# A helical minibinder on a bacterial protein phosphatase 2C

The target is a protein phosphatase 2C from Bacillota, possibly just one domain of it.

Target sequence: MIDTIGMTDIGNGRPSNQDAYLLRQKEKNGKLYLLAVVCDGMGGLKKGEIASHYIVEVLKQWFDETLFDGLETMGIDMIEQNLIDLIRRINQNLLLMSRRMEETKSMGSTLTLLFVEEHEFFVLNVGDSRTYWFDRDRKFVTTDHTLAELELRAGHLTKEQAKKDPRRHILIQCVGVTKDIRIDCYKGRLNPGMEFLLCTDGFYGLLEEEEIYQVEASKEQIKEWVQKCFQKVKRRGELDNLSCVIVKVPNKK

Starting design, an 85-residue minibinder: MSKREQRRNARRAERKLKELEKLFKEADVSDDVREKLDDYLGMAEVLVVMLSKIPGLFDNTNELVEEFEEVYKEFMDLLKKYGFR

Predicted complex (target, then binder):
Amino acid sequence: MIDTIGMTDIGNGRPSNQDAYLLRQKEKNGKLYLLAVVCDGMGGLKKGEIASHYIVEVLKQWFDETLFDGLETMGIDMIEQNLIDLIRRINQNLLLMSRRMEETKSMGSTLTLLFVEEHEFFVLNVGDSRTYWFDRDRKFVTTDHTLAELELRAGHLTKEQAKKDPRRHILIQCVGVTKDIRIDCYKGRLNPGMEFLLCTDGFYGLLEEEEIYQVEASKEQIKEWVQKCFQKVKRRGELDNLSCVIVKVPNKK
Amino acid sequence: MSKREQRRNARRAERKLKELEKLFKEADVSDDVREKLDDYLGMAEVLVVMLSKIPGLFDNTNELVEEFEEVYKEFMDLLKKYGFR
């Protein structure tokens, strides 16, 4: 089994916690399977909580009931496609329910997701929650689906301008809001000592990059690190909900 | 509405959702009808999450129960009209 930590905190400035996360792992036929998910729900009048929890509940049922009903034998590419199709169905169901309830605003959420089959993984991302993965030598992070990021890639903003641009908070992709969502996909292999961090913007927004890329030796040290990070961002004035999930691959062998 | 009554309503909705899932799998209908059945099934799934998976989110769930029952009925009516052809 792989060491995992999940933590969420309402934070200092919100009346409710609209973040949700999921951690599931199981060994079958000598292979380890792991699913980690973080969602940042958005929308007033409890709509963000509905969206984020619906996503994690459907994904929990998929992992517990669908994955191991034969899909696990078809290979990681087929598992990934099945999950992509499911995320599109989740998106449609939230859109349909929003229309049925005659709401002027949709039930929406970001989605960042890690799936592991033994030594292979993929990451799926919609919105501005992030998955980071790294070891001593290499660092990776998902690309945010924000207007500022779009303008940065178009050459209209420098990196420093984008960090301060108010459009850094404007999502251009969101589950339950965007009709034809763009799901970014990243793939790789697990190496000993590799760490994954899935988090909402309340966690990463007031941390420096070097504070995020940490290599910890034990589950207890990782838990303490997360708690320290939560306190640090709160002291730095973070008012949003705080959530993260960490997956730590053993250092050997 | 008491918390016990809310829990009963949630469990009833969960059972009905499982019934819809089974009927959806077994339905022998056109692709167009299957798509509409899937839409009703999807809305029922969201309503069950509202009723059962987010504790304390709603003070009174009567309107959600009524909406779920309407979605359930619409699914069943569609299946009766076009099912088993």

The binder lays its second helix across a helical face of the target. Its Met43, Val46, Leu47, Val49 and Met50 cover a patch built from the target's Ile50, Tyr54, Asn93, Leu96 and Met97. On one side, binder Asp38 and Glu45 pair with target Arg89. On another, Glu67, Glu70 and Glu74 from the binder's third helix gather around target Arg100. The loop between these two helices reaches the target's Lys46, Glu49, Ile50 and His53.

All the structures here, and every gain, loss or tie in binding, are computed rather than measured. Each variant is compared with its parent, the best design up to that point.

## The loop and the Arg100 edge

F58L shrinks a phenylalanine in the binder's loop that only grazes target Ile50. Predicted binding stays put. The leucine finds no lasting contact, while neighboring Leu57 shifts from target Glu49 toward Ile50. The ring seems to contribute little here, and the parent is kept.

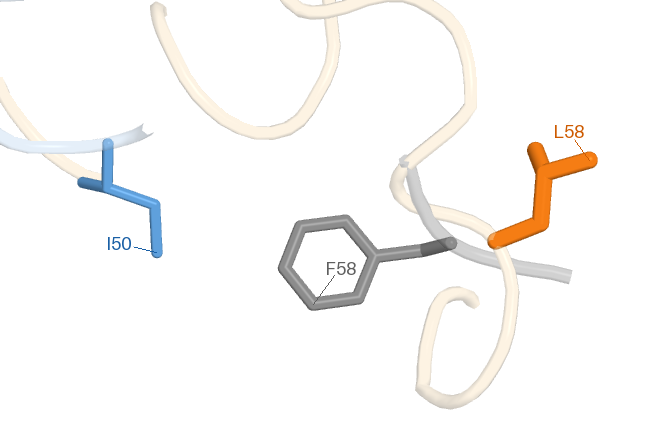
F58L beside target Ile50, with the old side chain in gray, the new one in orange and target residues in blue. These views use one predicted model apiece and draw its polar contacts as dashes; the text counts only contacts that most of the models share.

E70A removes a helix 3 carboxylate that forms a salt bridge with target Arg100. The variant is predicted to preserve affinity, and the parent stands. Alanine hardly reaches the arginine, but binder Glu67 and Glu74 remain nearby, which probably makes this bridge dispensable.

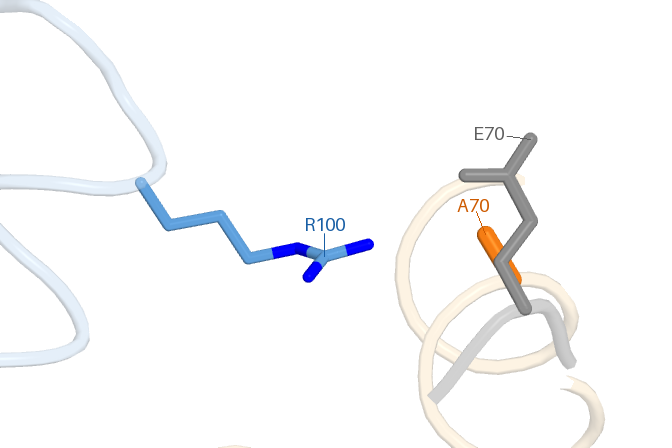
E70A and target Arg100.

## Helix 2 and the central patch

M43L/G56F changes a helix 2 methionine lying against target Leu96, Met97 and Arg100, along with a loop glycine that has no regular partner. With both in place, predicted binding rises, and this variant becomes the parent. Leu43 keeps the methionine's partners, and Phe56 makes no stable contact. Leucine may fill the site with less flexibility, or losing the glycine may stiffen the loop, but neither mutation can be credited alone.

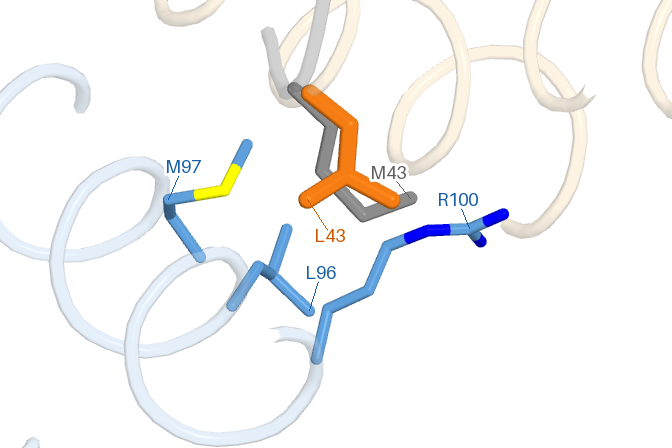
M43L with target Leu96, Met97 and Arg100.

V46N puts an amide in the middle of helix 2, where valine nestles among target Tyr54, Asn93 and Met97. In the model, this binder falls far short of the parent. Asn46 still touches Tyr54 and Met97 and hydrogen-bonds to the Asn93 backbone, but the binder's Met50 and Ile54 both let go of target Ile50. The hydrogen bond probably cannot repay the cost of stripping water from an amide in such a nonpolar spot.

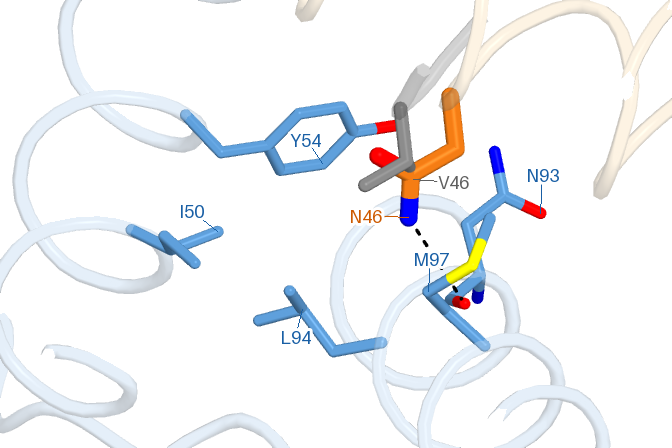
V46N among target Ile50, Tyr54, Asn93, Leu94 and Met97.

L43D places a charge where the parent's leucine rests on target Leu96, Met97 and Arg100. Of the two designs, the parent is predicted to bind much better. The aspartate forms a salt bridge with Arg100 but no longer reaches Leu96. Despite the nearby arginine, this position appears to need hydrocarbon, as both methionine and leucine provide.

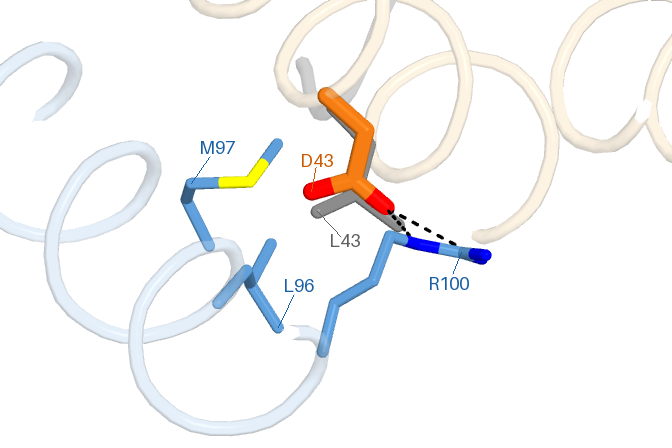
L43D with target Leu96, Met97 and Arg100.

## Around His53 and Arg100

L57F enlarges a binder loop residue that leans on target Lys46 and Glu49. Relative to the parent, the result is an equivalent binder by prediction, so it is not adopted. The ring spreads over target Glu49, Ile50 and His53, and the residue's backbone hydrogen-bonds to Lys46, as does a salt-bridging binder Asp59 through its side chain. Binder Met50 loses target Ile50, however, so the gains and losses may cancel.

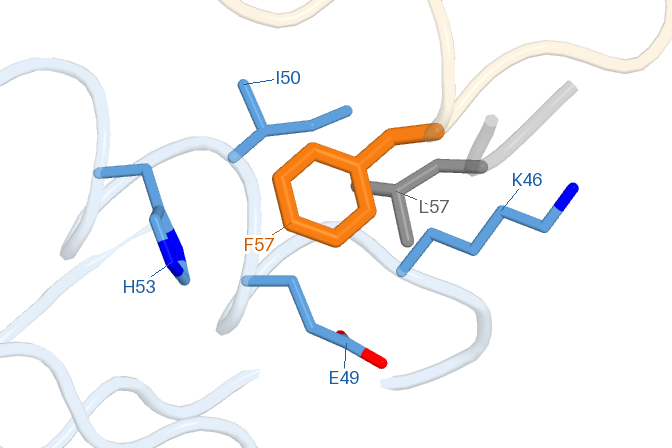
L57F with target Lys46, Glu49, Ile50 and His53.

V49Y swaps a compact helix 2 valine, in contact with target Tyr54 and Glu57, for a large aromatic. Computed binding goes down sharply. The tyrosine touches target His53, Tyr54 and Glu57 and hydrogen-bonds to the backbone of the first two, so the contacts alone do not explain the drop. The ring may simply be too bulky for the helices to sit comfortably together.

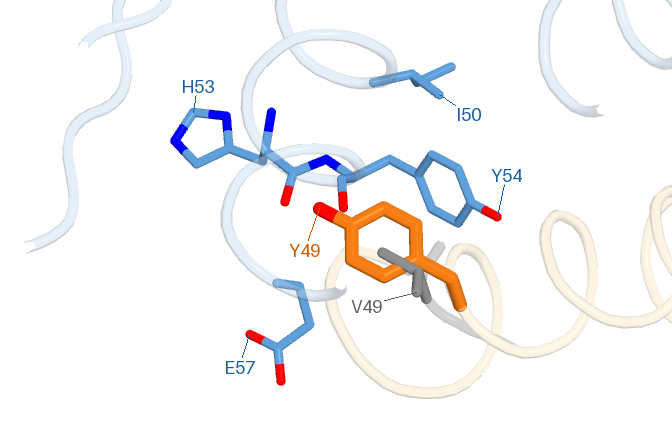
V49Y with target Ile50, His53, Tyr54 and Glu57.

E67D shortens a helix 3 glutamate that both lies against target Arg100 and pairs with its charge. This variant is predicted to leave affinity about where it was, and the parent stays. Aspartate keeps both interactions, although binder Phe58 slips off target Ile50. The long, flexible arginine can presumably meet either acid.

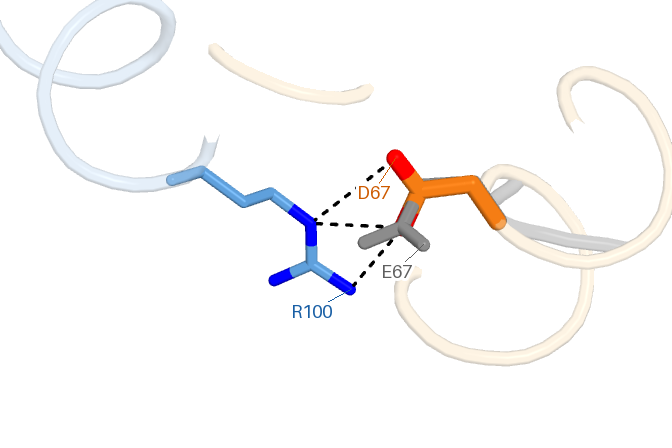
E67D and target Arg100.

## The binder's tail and the Met97 surface

F84A trims a phenylalanine near the binder's C terminus that has no persistent contact with the target. With the alanine in place, predicted binding rises, and the mutation is carried forward. Ala84 does not engage the target either, though binder Leu57 takes over from Ile54 against target Ile50. Any benefit is likely indirect, and the contacts do not reveal its source.

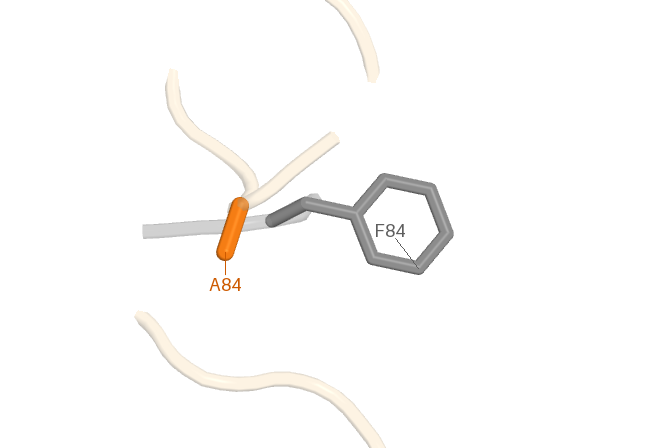
F84A, with no target residue close enough to be drawn.

L47Y replaces a helix 2 leucine that sits on target Met97. The variant is predicted to outbind the parent and takes its place. Tyr47 has the same partner, while binder Glu67 disengages from target Arg100 and Asp39 loses a hydrogen bond to target Gln92. Aromatic rings pair well with methionine sulfur, and a broader cover over Met97 may outweigh those exposed polar interactions.

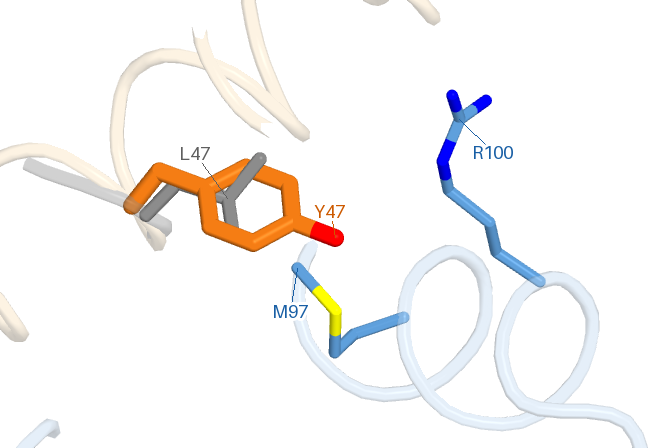
L47Y with target Met97 and Arg100.

## The Arg89 flank and the loop

D38Q neutralizes the helix 2 aspartate that forms a salt bridge with target Arg89. Of the two, the parent is the better binder in the prediction. Glutamine still touches Arg89 and hydrogen-bonds to it, and binder Asp39 picks up a salt bridge there. But binder Glu45 loses both Arg89 and target Asn93, and Val46 also leaves Asn93. The charge at 38 seems to help hold this whole arrangement in register.

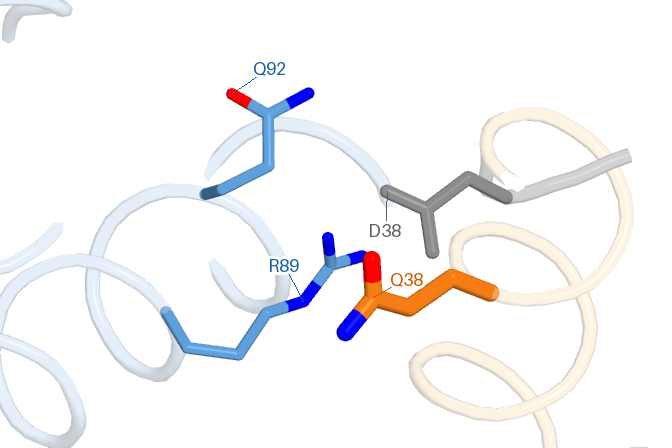
D38Q with target Arg89 and Gln92.

L57Q makes the loop leucine polar; in the current parent it covers target Glu49, Ile50 and His53, with a backbone hydrogen bond to Lys46. Relative to the parent, the mutation gives a poorer predicted binder. Gln57 keeps the backbone bond and rests on Lys46 and Glu49, but abandons Ile50 and His53, and binder Asp59 loses its bridge to Lys46. Since phenylalanine was tolerated in an earlier parent, nonpolar surface probably matters more here than exact shape.

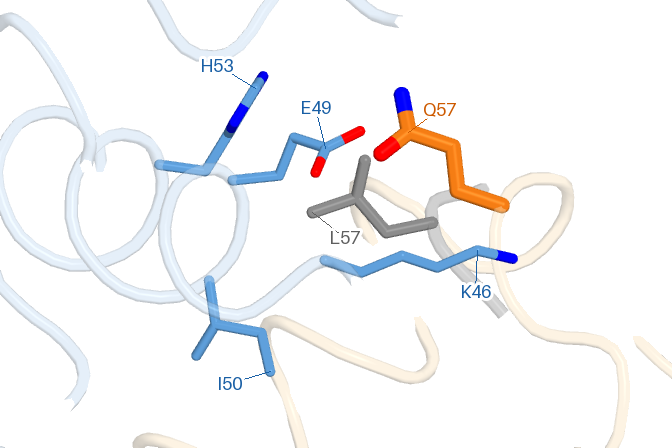
L57Q with target Lys46, Glu49, Ile50 and His53.

V46I/L57Y enlarges both the binder's central valine, set among target Tyr54, Asn93 and Met97, and that same loop leucine. Computed binding goes down. Ile46 keeps the valine's partners and adds target Leu94. Tyr57 touches target Glu49 and His53 and hydrogen-bonds to the histidine, but gives up Ile50 and the backbone bond to Lys46. Crowding at 46 or a displaced loop could be responsible, and the pair does not tell us which.

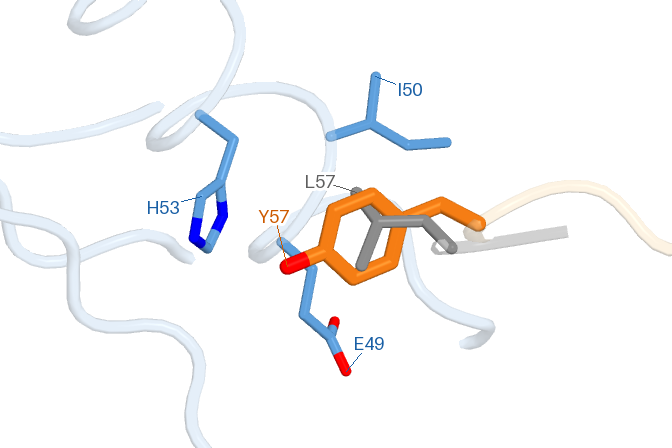
L57Y with target Glu49, Ile50 and His53.

## Met97 and the flanking arginines

Y47I exchanges the binder's tyrosine on target Met97 for a branched aliphatic side chain. The variant is predicted to lower affinity. Isoleucine still touches Met97, and binder Glu67 even regains its salt bridge with target Arg100. Tyrosine has now come out ahead of both leucine and isoleucine, which suggests that the ring is worth more than that bridge.

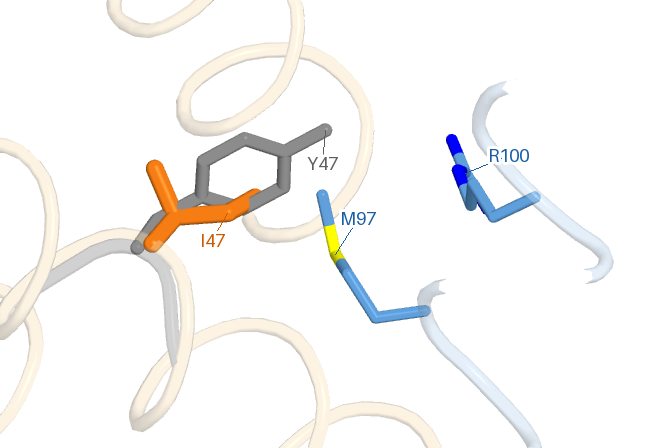
Y47I with target Met97 and Arg100.

E45A/F56M removes the helix 2 glutamate that links target Arg89 and Asn93, and alters a loop phenylalanine that just brushes target His53. With these in place, predicted binding falls steeply. Ala45 only skims target Tyr54, and Met56 has no consistent partner. The binder's Asp38 and Asp39 close in on Arg89, but its Val46 loses target Asn93 and its Leu57 loses target Ile50 and His53. The missing glutamate is a plausible cause, but the loop changes too, so the blame cannot be assigned.

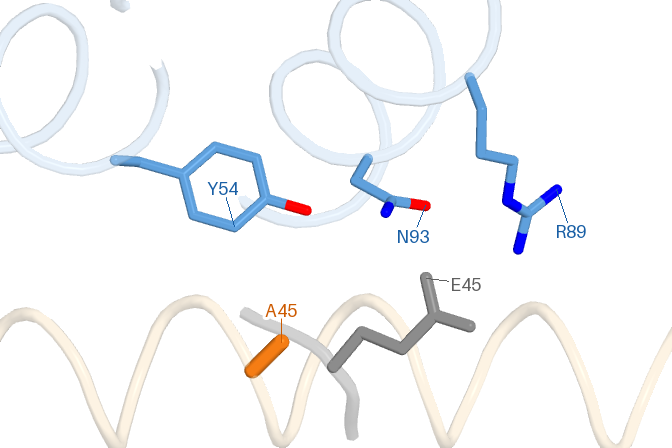
E45A with target Tyr54, Arg89 and Asn93.

E67N takes the charge off a helix 3 glutamate that, in this parent, is scarcely in touch with target Arg100. The binder is predicted to underperform the parent by a wide margin. Asparagine is just as marginal a contact, while in the loop Leu57 loses target His53 and Asp59 loses target Lys46. The local contacts do not account for so large an effect. Aspartate was tolerated in an earlier parent, so the negative charge may matter, through longer-range attraction or the binder's own stability.

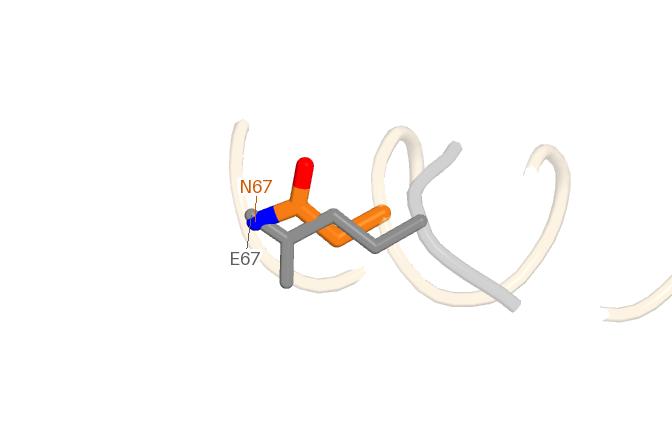
E67N, with no target residue close enough to be drawn.

## What this target wants

The best design carries M43L/L47Y/G56F/F84A. It is predicted to bind far better than the start, with a confidently modelled interface.

Final sequence: MSKREQRRNARRAERKLKELEKLFKEADVSDDVREKLDDYLGLAEVYVVMLSKIPFLFDNTNELVEEFEEVYKEFMDLLKKYGAR

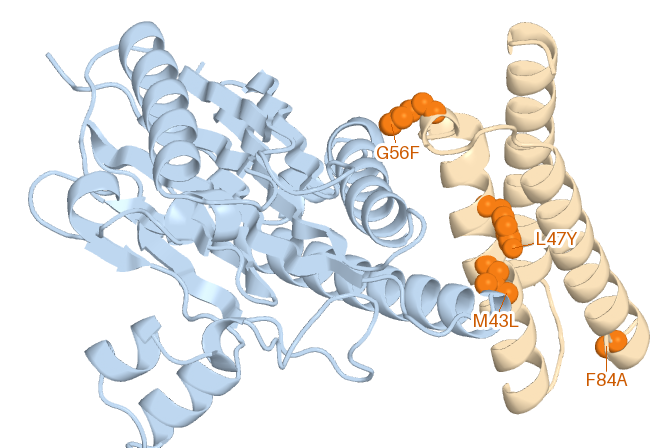
The final complex, with the target in pale blue, the binder in pale orange and the side chains that differ from the start as orange spheres.

The predictions favor a closely fitted nonpolar stripe along binder helix 2: leucine at 43 against target Leu96 and Met97, valine at 46 between target Tyr54 and Met97, tyrosine at 47 over Met97, and a small residue such as valine at 49 beside Tyr54. In the binder's loop they favor leucine or phenylalanine at 57, covering target Ile50 and His53. Phe56 and Ala84 belong to the best design, though neither has a clear direct role at the interface.

Around that core, the predictions favor acids: binder Asp38 and probably Glu45 facing target Arg89, and a carboxylate at 67 on the Arg100 side, whereas Glu70 looks expendable. They argue against polar or charged side chains at binder positions 43, 46 and 57, a bulky ring at 49, and amides in place of the acids at 38 and 67. On this surface, a new hydrogen bond or salt bridge is not expected to make up for lost nonpolar fit.